The target is the high frequency lysogenization protein HflD homolog from Tolumonas auensis.

Target sequence: MQHKQAMQTMALAAVCQAAWLVQQVARNGSCDEESMRCLLQGVLITDPNNAESVYPDRTLLREGYKTLVEQLGNNRNPKNVELTRYVIGMVALERKLSGKRRVLSALAERVSQVKRQAFHFDLLTDTVLSNLAGIYSDQISNLGPRIQVSGAPLYLQQPQVQHKIRALLLAGIRACVLWRQLGGRRRQILFFRKKVIAAAEAALRQL

Starting minibinder sequence: MDLSNEKDRYKWFNYAADALYDPDDDEITDDDFKRELLRWVAEQTGLDFEDVYNGDFTKIFKEDE

Folding the sequences together gives this model.
């Protein structure tokens, strides 16, 4: 398996993991915290030496790889349709973001502020998550069609849940940026699904 | 969204078409994109591809008003 394809697949797995975590938070009010932490740490890595350094522990992307395989391979499950909707929504918003240098510069400055804040606060505290959520709301969510998140109204009406969801969507868009930088293209999701599945399955065997 | 519901299938087609369509990708014709998107949705719903394809595909993407 080519290294470039493996890194593209890792980035797409991270997008799928963000969608999977959004689904958990929206439906259950909580999610797998270490899987979330992995993605949030990737947001704070703005000048990586290589693709691997954005997600240095690939075992923490296991659920992302599983989700990638499941949603592209088993299209009949309604939960997988929902996950696909989140994934392609994030890919579409990232495409609107690409090439907007002033927006990207403002986003980078705000990420730097959160990075300094994270020195004093754990990434999963609402203090940090609310600021990450603000970045998504202010800089990204209005660039295109909004991603409508489905779930339990009990949880979706809570501000802390909303902050988690938006922070996870930001993390998914960070992964989309990496995916596109590595040569990922939208046609792969529609026309080359078996190749992507095989690469994800190979990655899962090596974990 | 419940893709067993025809209205929701229409909404999903339009959403996915908007999100995934790339007019600058000259390796993929518009007809190939539309056919593959319809095939993918048929797989997601469990519908027979011919049941979904025999509908007016361009009406799904163009008659959303």
């Amino acid at each position: 398996m080519q290294h470039k394809q493996a890194m593209q697949t890792m980035a797409l797995a991270a997008v799928c993991q963000a969608a999977w975590l959004v689904q958990q938070v929206a439906r259950n009010g909580s999610c797998d915290e270490e899987s979330m932490r992995c993605l949030l740490q990737g947001v704070l890595i703005t000048d990586p030496n290589n693709a691997e350094s954005v997600y240095p522990d690939r075992t923490l992307l296991r659920e992302g790889y599983k989700t990638l395989v499941e949603q592209l391979g088993n299209n009949r499950n309604p939960k997988n349709v929902e996950l696909t909707r989140y994934v392609i929504g994030m890919v579409a918003l990232e495409r609107k973001l690409s090439g907007k240098r002033r927006v990207l510069s403002a986003l980078a400055e705000r990420v730097s502020q959160v990075k300094r804040q994270a020195f004093h606060f754990d990434l999963l505290t609402d203090t940090v998550l609310s600021n990450l959520a603000g970045i998504y709301s202010d800089q990204i969510s209005n660039l295109g069609p909004r991603i409508q998140v489905s779930g339990a109204p009990l949880y979706l009406q809570q501000p802390q849940v909303q902050h988690k969801i938006r922070a996870l969507l930001l993390a998914g868009i960070r992964a989309c940026v990496l995916w596109r930088q590595l040569g990922g293209r939208r046609r792969q999701i529609l026309f080359f699904r078996k190749k992507v599945i095989a690469a994800a399955e190979a990655a899962l065997r090596q974990l | 969204m419940d893709l067993s519901n025809e209205k929701d299938r229409y909404k999903w087609f339009n959403y996915a078409a908007d999100a995934l369509y790339d007019p600058d990708d000259d390796e993929i014709t518009d007809d190939d994109f539309k056919r593959e998107l319809l095939r993918w949705v048929a797989e997601q719903t469990g519908l027979d591809f011919e049941d979904v394809y025999n509908g007016d595909f361009t009406k799904i993407f163009k008659e959303d008003e």

All structures and effects on binding described here are computed predictions, not laboratory measurements.

## Variant 1: W12F, Q44H, T58D

In the starting binder, Trp12 in helix 1 rests on target Thr84 and Ile88, Gln44 in helix 2 meets target Asn75 and Val81, and Thr58 in helix 3 makes no lasting contact. The modelled interface improves, making this the working design.

Phe12 lies against target Val81, Thr84 and Arg85. His44 contacts target Lys79 and Val81 and hydrogen-bonds to Thr84, while Asp58 stays unengaged. The histidine may help anchor helix 2, although no replacement is tested alone.

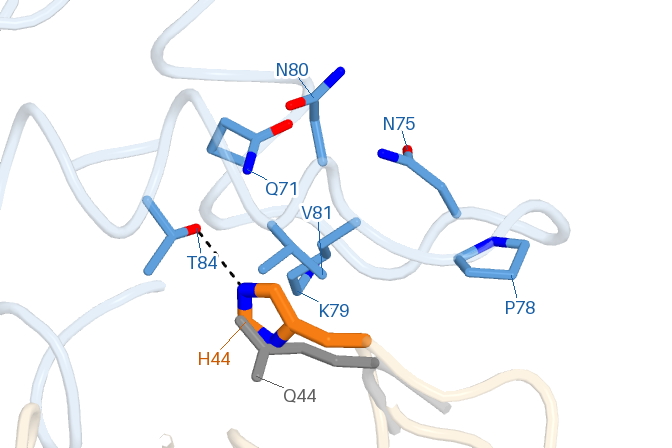
Q44H near target Lys79, Val81 and Thr84, with the old side chain gray, the new one orange and target residues blue. Throughout, dashed lines are the polar contacts of just the one model drawn; some don't hold up in repeat predictions, and the text doesn't count them.

## Variant 2: D18Y, Y21E

Binder Asp18 in helix 1 grazes target Pro145, and loop residue Tyr21 forms a backbone hydrogen bond to target Arg186. Predicted binding is essentially unchanged, and the working design stays.

The binder adopts another pose, with Tyr18 against target Ser98, Leu104 and Val177 and Glu21 disengaged. The new aromatic packing may only offset what the move gives up.

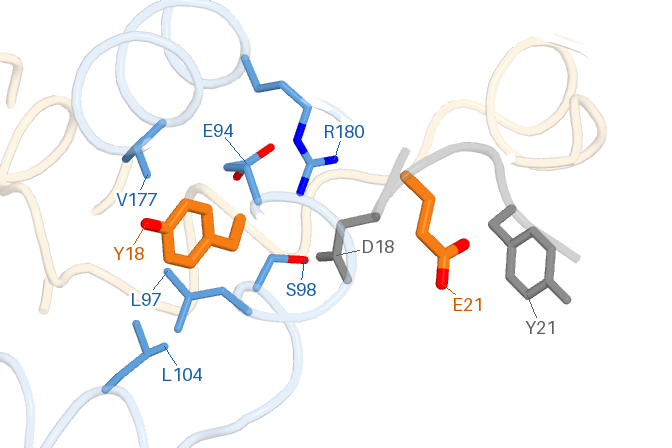
D18Y and Y21E, with the old binder overlaid on the new pose, near target Ser98, Leu104 and Val177.

## Variant 3: E27W, T45W, G46V

Binder loop residue Glu27 forms a salt bridge with target Arg187, while Thr45 and Gly46, where helix 2 ends, skim target Pro78. The variant scores about level with the working design and is set aside.

Trp27 covers target Arg187, Phe191 and Phe192, apparently an even trade of charge pairing for packing. Trp45 and Val46 gain no real contact despite their bulk.

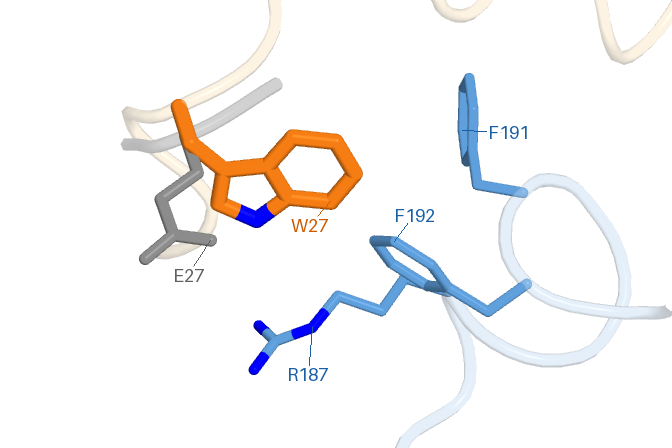
E27W beside target Arg187, Phe191 and Phe192.

## Variant 4: N5D, E63G

Asn5 and Glu63 sit in binder loops without a regular target partner. The calculation slightly favors the replacements, and both are kept. Neither new residue engages the target, so contacts do not explain the gain.

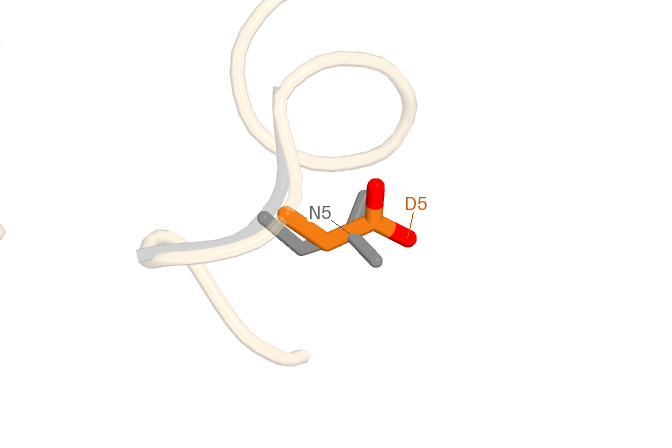
N5D, with no target residue near enough to draw.

## Variant 5: L20E, G46F

Binder Leu20 in helix 1 nestles against target Ile88 and Leu190, and Gly46 lightly brushes target Pro78. The modelled interaction gets far weaker, and both replacements are dropped.

In a changed pose, Glu20 makes a backbone hydrogen bond to target Arg185, and Phe46 meets target Arg76. The cost of burying a carboxylate among hydrophobic side chains is a likely cause, though Phe46 may contribute.

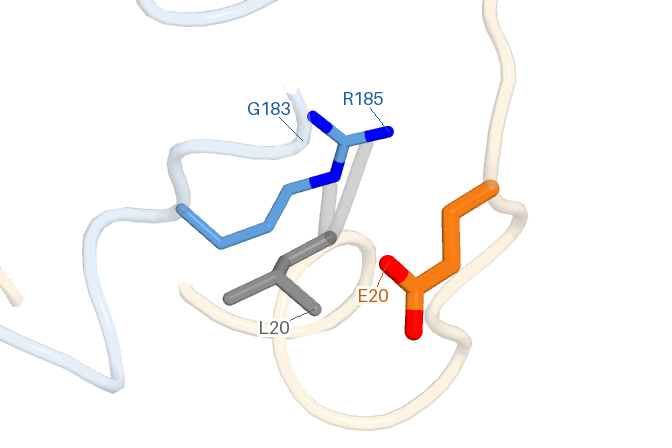
L20E, with the old binder overlaid on the new pose, near target Gly183 and Arg185.

## Variant 6: A16L, A19G, L37A, T45G

In binder helix 1, Ala19 contacts target Ile88, which Ala16 only grazes. In helix 2, Leu37 rests on target Leu190 and Thr45 skims target Pro78. The calculation shows no clear preference, so nothing is carried forward.

All the new residues touch the target only faintly, while binder Glu36 picks up target Leu190 and Trp40 reaches target Arg193. These adjustments may compensate for the trimmed side chains.

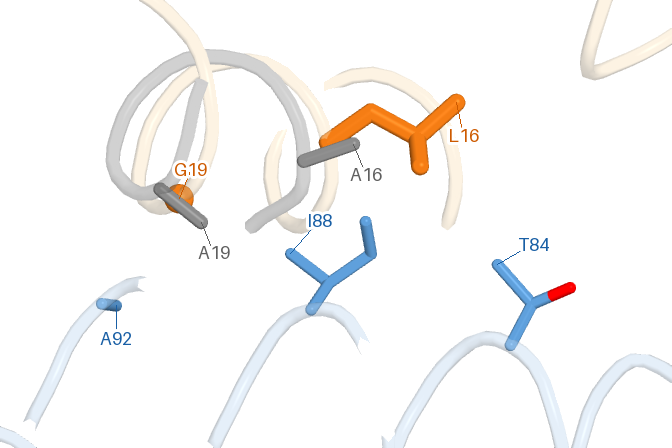
A19G and A16L beside target Thr84, Ile88 and Ala92.

## Variant 7: A16L, A19G, W40F, T45G

The replacements of Ala16 and Ala19, near target Ile88, and Thr45, near target Pro78, recur. They accompany one at Trp40 in helix 2, which spans target Lys79, Thr84, Ile88, Ile189 and Leu190. Modelled binding holds roughly steady, and the working design stands.

Leu16 settles on target Ile88, and Phe40 retains most of the tryptophan's partners, suggesting that a smaller ring suffices. Binder Glu43 loses its salt bridge and backbone hydrogen bond to target Lys79, perhaps cancelling any gain.

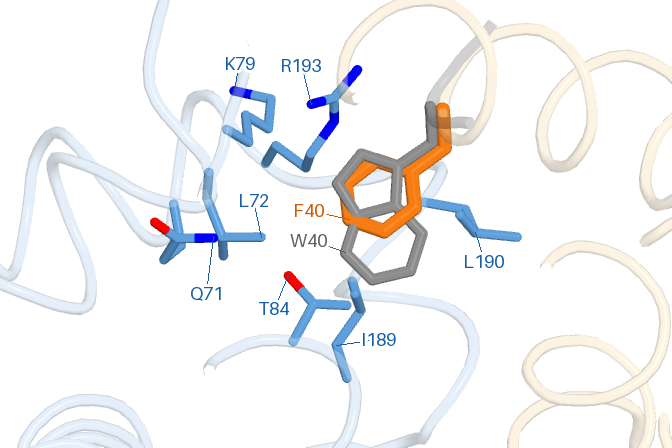
W40F among target Leu72, Lys79, Thr84, Ile189, Leu190 and Arg193.

## Variant 8: Y21D, W40E

Binder Tyr21 bonds through its backbone to target Arg186, and Trp40 covers the target patch around Ile88, Ile189 and Leu190. This pair is predicted to diminish binding and is not retained.

The pose shifts, leaving Glu40 paired with target Arg193 and Asp21 scarcely reaching target Arg185. A salt bridge is probably a poor substitute for broad aromatic packing, although the effect of Asp21 is not separated.

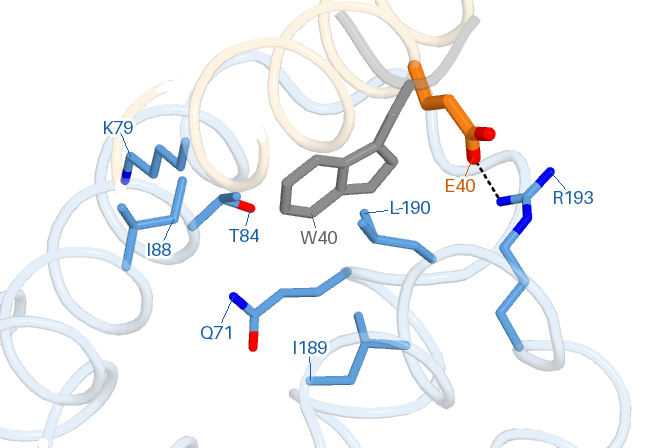
W40E with target Ile88, Ile189, Leu190 and Arg193.

## Variant 9: A16V, H44N

Binder Ala16 sits at the edge of target Ile88, while His44 lies against target Lys79 and Val81 and hydrogen-bonds to Thr84. The modelled interface deteriorates sharply, and the variant is discarded.

Val16 remains marginal, and Asn44 only skims target Gln71 and Gly73 through Arg76. Binder Tyr21 also loses its hydrogen bond. Since position 16 accepts leucine in other variants, loss of the histidine's packing and bonding is the likelier cause.

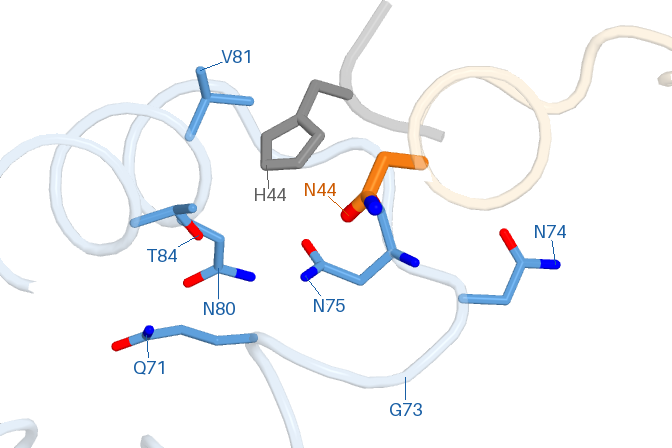
H44N near target Gln71, Asn75, Val81 and Thr84.

## Variant 10: S4T, D32E, W40F, I60V

In binder helix 2, Asp32 leans on target Phe191 and Trp40 covers the hydrophobic patch. Loop residue Ser4 and Ile60 in helix 3 lack persistent contacts. The variant scores slightly above the working design and succeeds it.

Glu32 keeps target Phe191, Phe40 rests on target Thr84, Ile189 and Leu190, and Thr4 and Val60 stay unengaged. Phenylalanine again appears sufficient, but the contacts reveal no clear source for the gain.

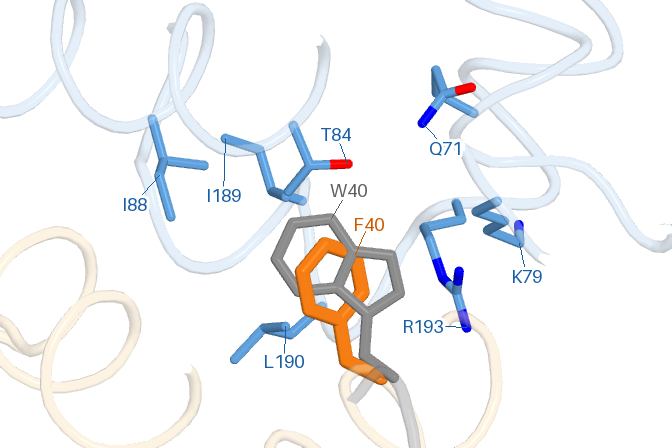
W40F beside target Thr84, Ile189 and Leu190.

## Variant 11: F12W, A19G, F57Y

Binder Phe12 contacts target Val81, Thr84 and Arg85. Ala19 touches target Ile88 and makes a backbone hydrogen bond to target Arg186, while Phe57 in helix 3 has no steady partner. The combination is disfavored by the calculation and left behind.

The binder relocates, placing Trp12 near target Val43, Thr46 and Leu107 and Tyr57 on target Ser150, with Gly19 free. Trp12 and Gly19 each fit the original site in other designs, so the cause may be their combination or Tyr57.

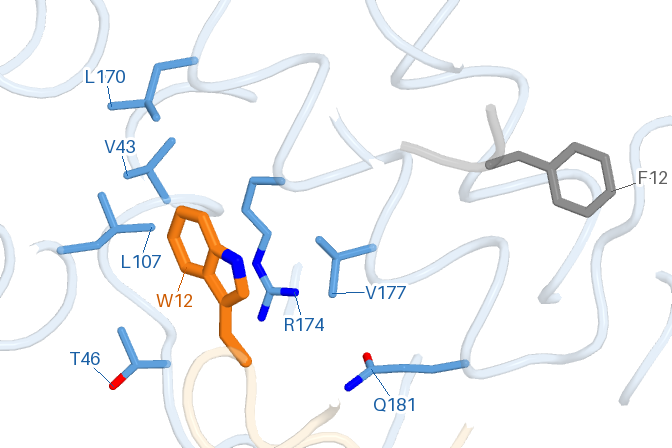
F12W, with the old binder overlaid on the new pose, near target Val43, Thr46 and Leu107.

## Variant 12: A16Y, I28F, E43R

Binder Ala16 grazes target Ile88, and loop residue Ile28 rests on target Phe191. Glu43 in helix 2 forms salt bridges with target Lys79 and Arg193 and a backbone hydrogen bond with Lys79. Predicted binding falls steeply, so the working design is unchanged.

No reliable pose emerges. Arg43 would plausibly be repelled by the glutamate's positive partners, and the added rings might crowd the interface.

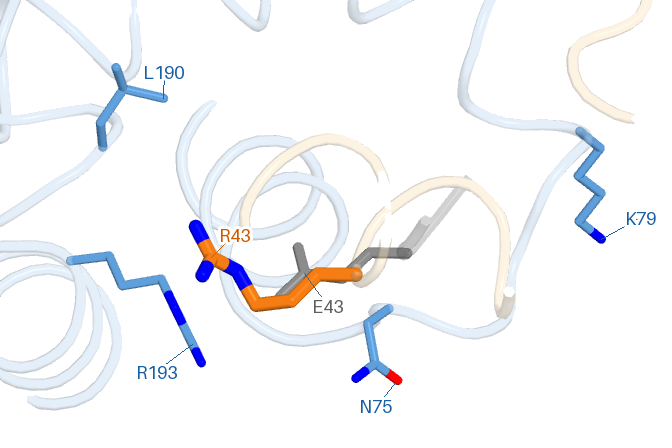
E43R with target Asn75, Lys79, Leu190 and Arg193.

## Variant 13: D18T, L20E, H44Q

Binder Asp18 skims target Pro145, Leu20 contacts target Ile88, Arg186, Ile189 and Leu190, and His44 holds target Lys79, Val81 and Thr84. The variant scores below the working design and is not adopted.

In a different pose, Thr18 meets target Arg180 and Gln181, the Glu20 backbone bonds to target Arg185, and Gln44 only brushes target Gly73 through Arg76. Losing the leucine and histidine contacts probably drives the decline, consistent with variants 5 and 9.

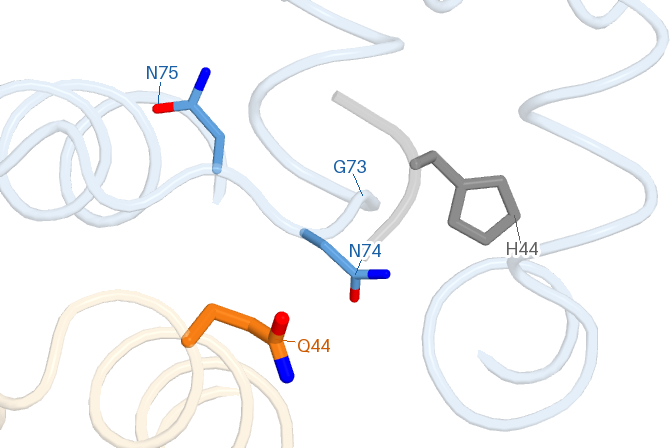
H44Q, with the old binder overlaid on the new pose, near target Gly73, Asn74 and Asn75.

## Variant 14: Y15Q, D22L, H44E

Binder Tyr15 in helix 1 lies on target Arg85 and Ile88 and hydrogen-bonds to the Arg85 backbone. Loop residue Asp22 pairs with target Arg186, and His44 bonds to target Thr84. The calculation strongly disfavors these replacements, and none is kept.

The binder cannot be placed with confidence. Removing aromatic packing, hydrogen bonds and a salt bridge together may leave too little to orient it.

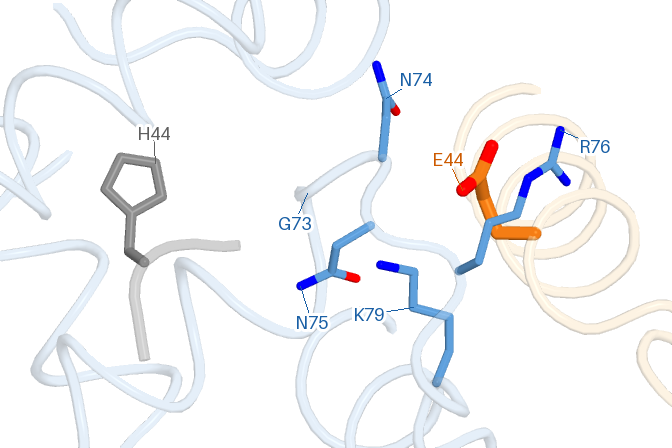
H44E, with the old binder overlaid on the new pose, near target Asn75, Arg76 and Lys79.

## Variant 15: A16L, A19G, D26P

Binder Ala16 hardly reaches target Ile88, Ala19 contacts target Ile88 and Arg186, and loop residue Asp26 has no stable partner. The modelled interaction gets slightly stronger, and this becomes the working design.

Leu16 now presses on target Thr84 and Ile88, while Gly19 makes only glancing contact. Pro26 stays off the target but may stiffen its loop. Variants 6 and 7 also carry Leu16 and Gly19 without a net gain, so any benefit seems to depend on context.

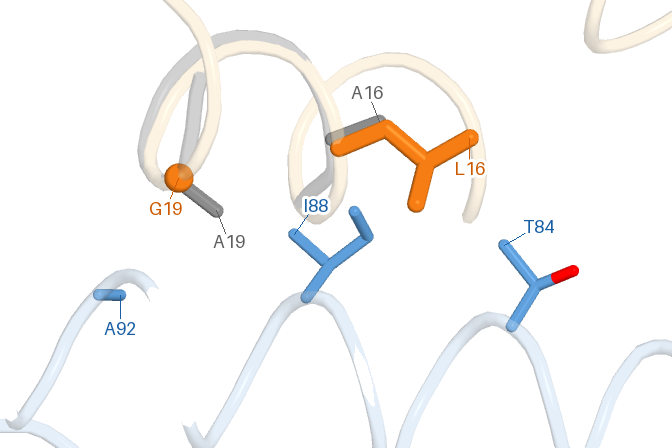
A19G and A16L near target Thr84, Ile88 and Ala92.

## Variant 16: L20E, E36M, F40W, H44Q

Binder Leu20 sits on target Ile88, Ile189 and Leu190. Along helix 2, Glu36 touches target Phe191, Phe40 meets target Lys79, Thr84 and Leu190, and His44 bonds to target Thr84. The variant scores far below the working design and is dropped.

The pose changes, with Met36 on target Leu190 and Phe191 and Trp40 on target Gln71, Leu72 and Arg193. Glu20 is disengaged and Gln44 nearly so, suggesting that the added hydrophobic bulk does not make up for Leu20 and His44.

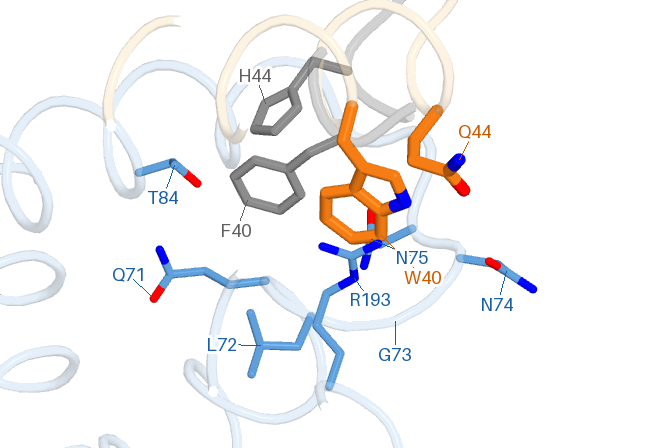
F40W and H44Q, with the old binder overlaid on the new pose, near target Gln71, Leu72, Asn75 and Arg193.

## The final design and what the target favors

Variant 15 is the best design overall, scoring far above the start with a confidently predicted interface. It accumulates the replacements of variants 1, 4, 10 and 15.

Final sequence: MDLTDEKDRYKFFNYLADGLYDPDDPEITDDEFKRELLRFVAEHTGLDFEDVYNGDFDKVFKGDE

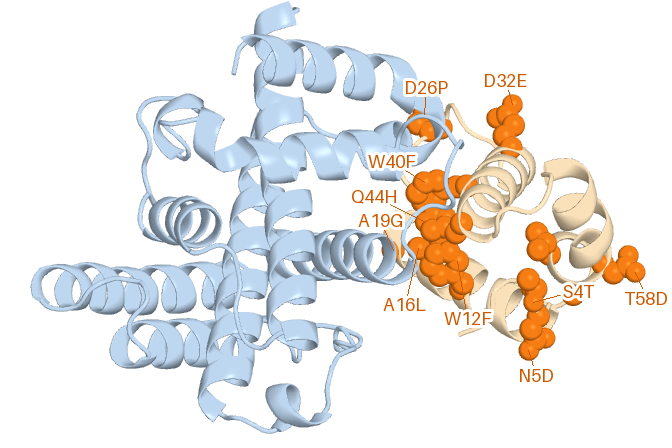
The final complex, with the target pale blue, the binder pale orange and side chains that differ from the start as orange spheres.

The predictions favor a binder that covers target Thr84, Ile88, Ile189 and Leu190 with hydrophobic side chains from two helices. Here that means aromatic rings at binder positions 12, 15, 33 and 40 and leucine at 20, supported by leucines at the more tolerant positions 16 and 37. Histidine is preferred at 44, where it both packs and hydrogen-bonds to target Thr84. Around this core, the favored designs place acids opposite the target's positive charges: binder Asp22 with Arg186, Asp25 with Arg187, and Glu43 with Lys79 and Arg193.

The calculations disfavor variants that put glutamate at binder position 20 or 40, remove His44, or make position 43 positive, although each such replacement comes with others. Extra bulk at peripheral positions 27, 45 and 46 brings no predicted benefit.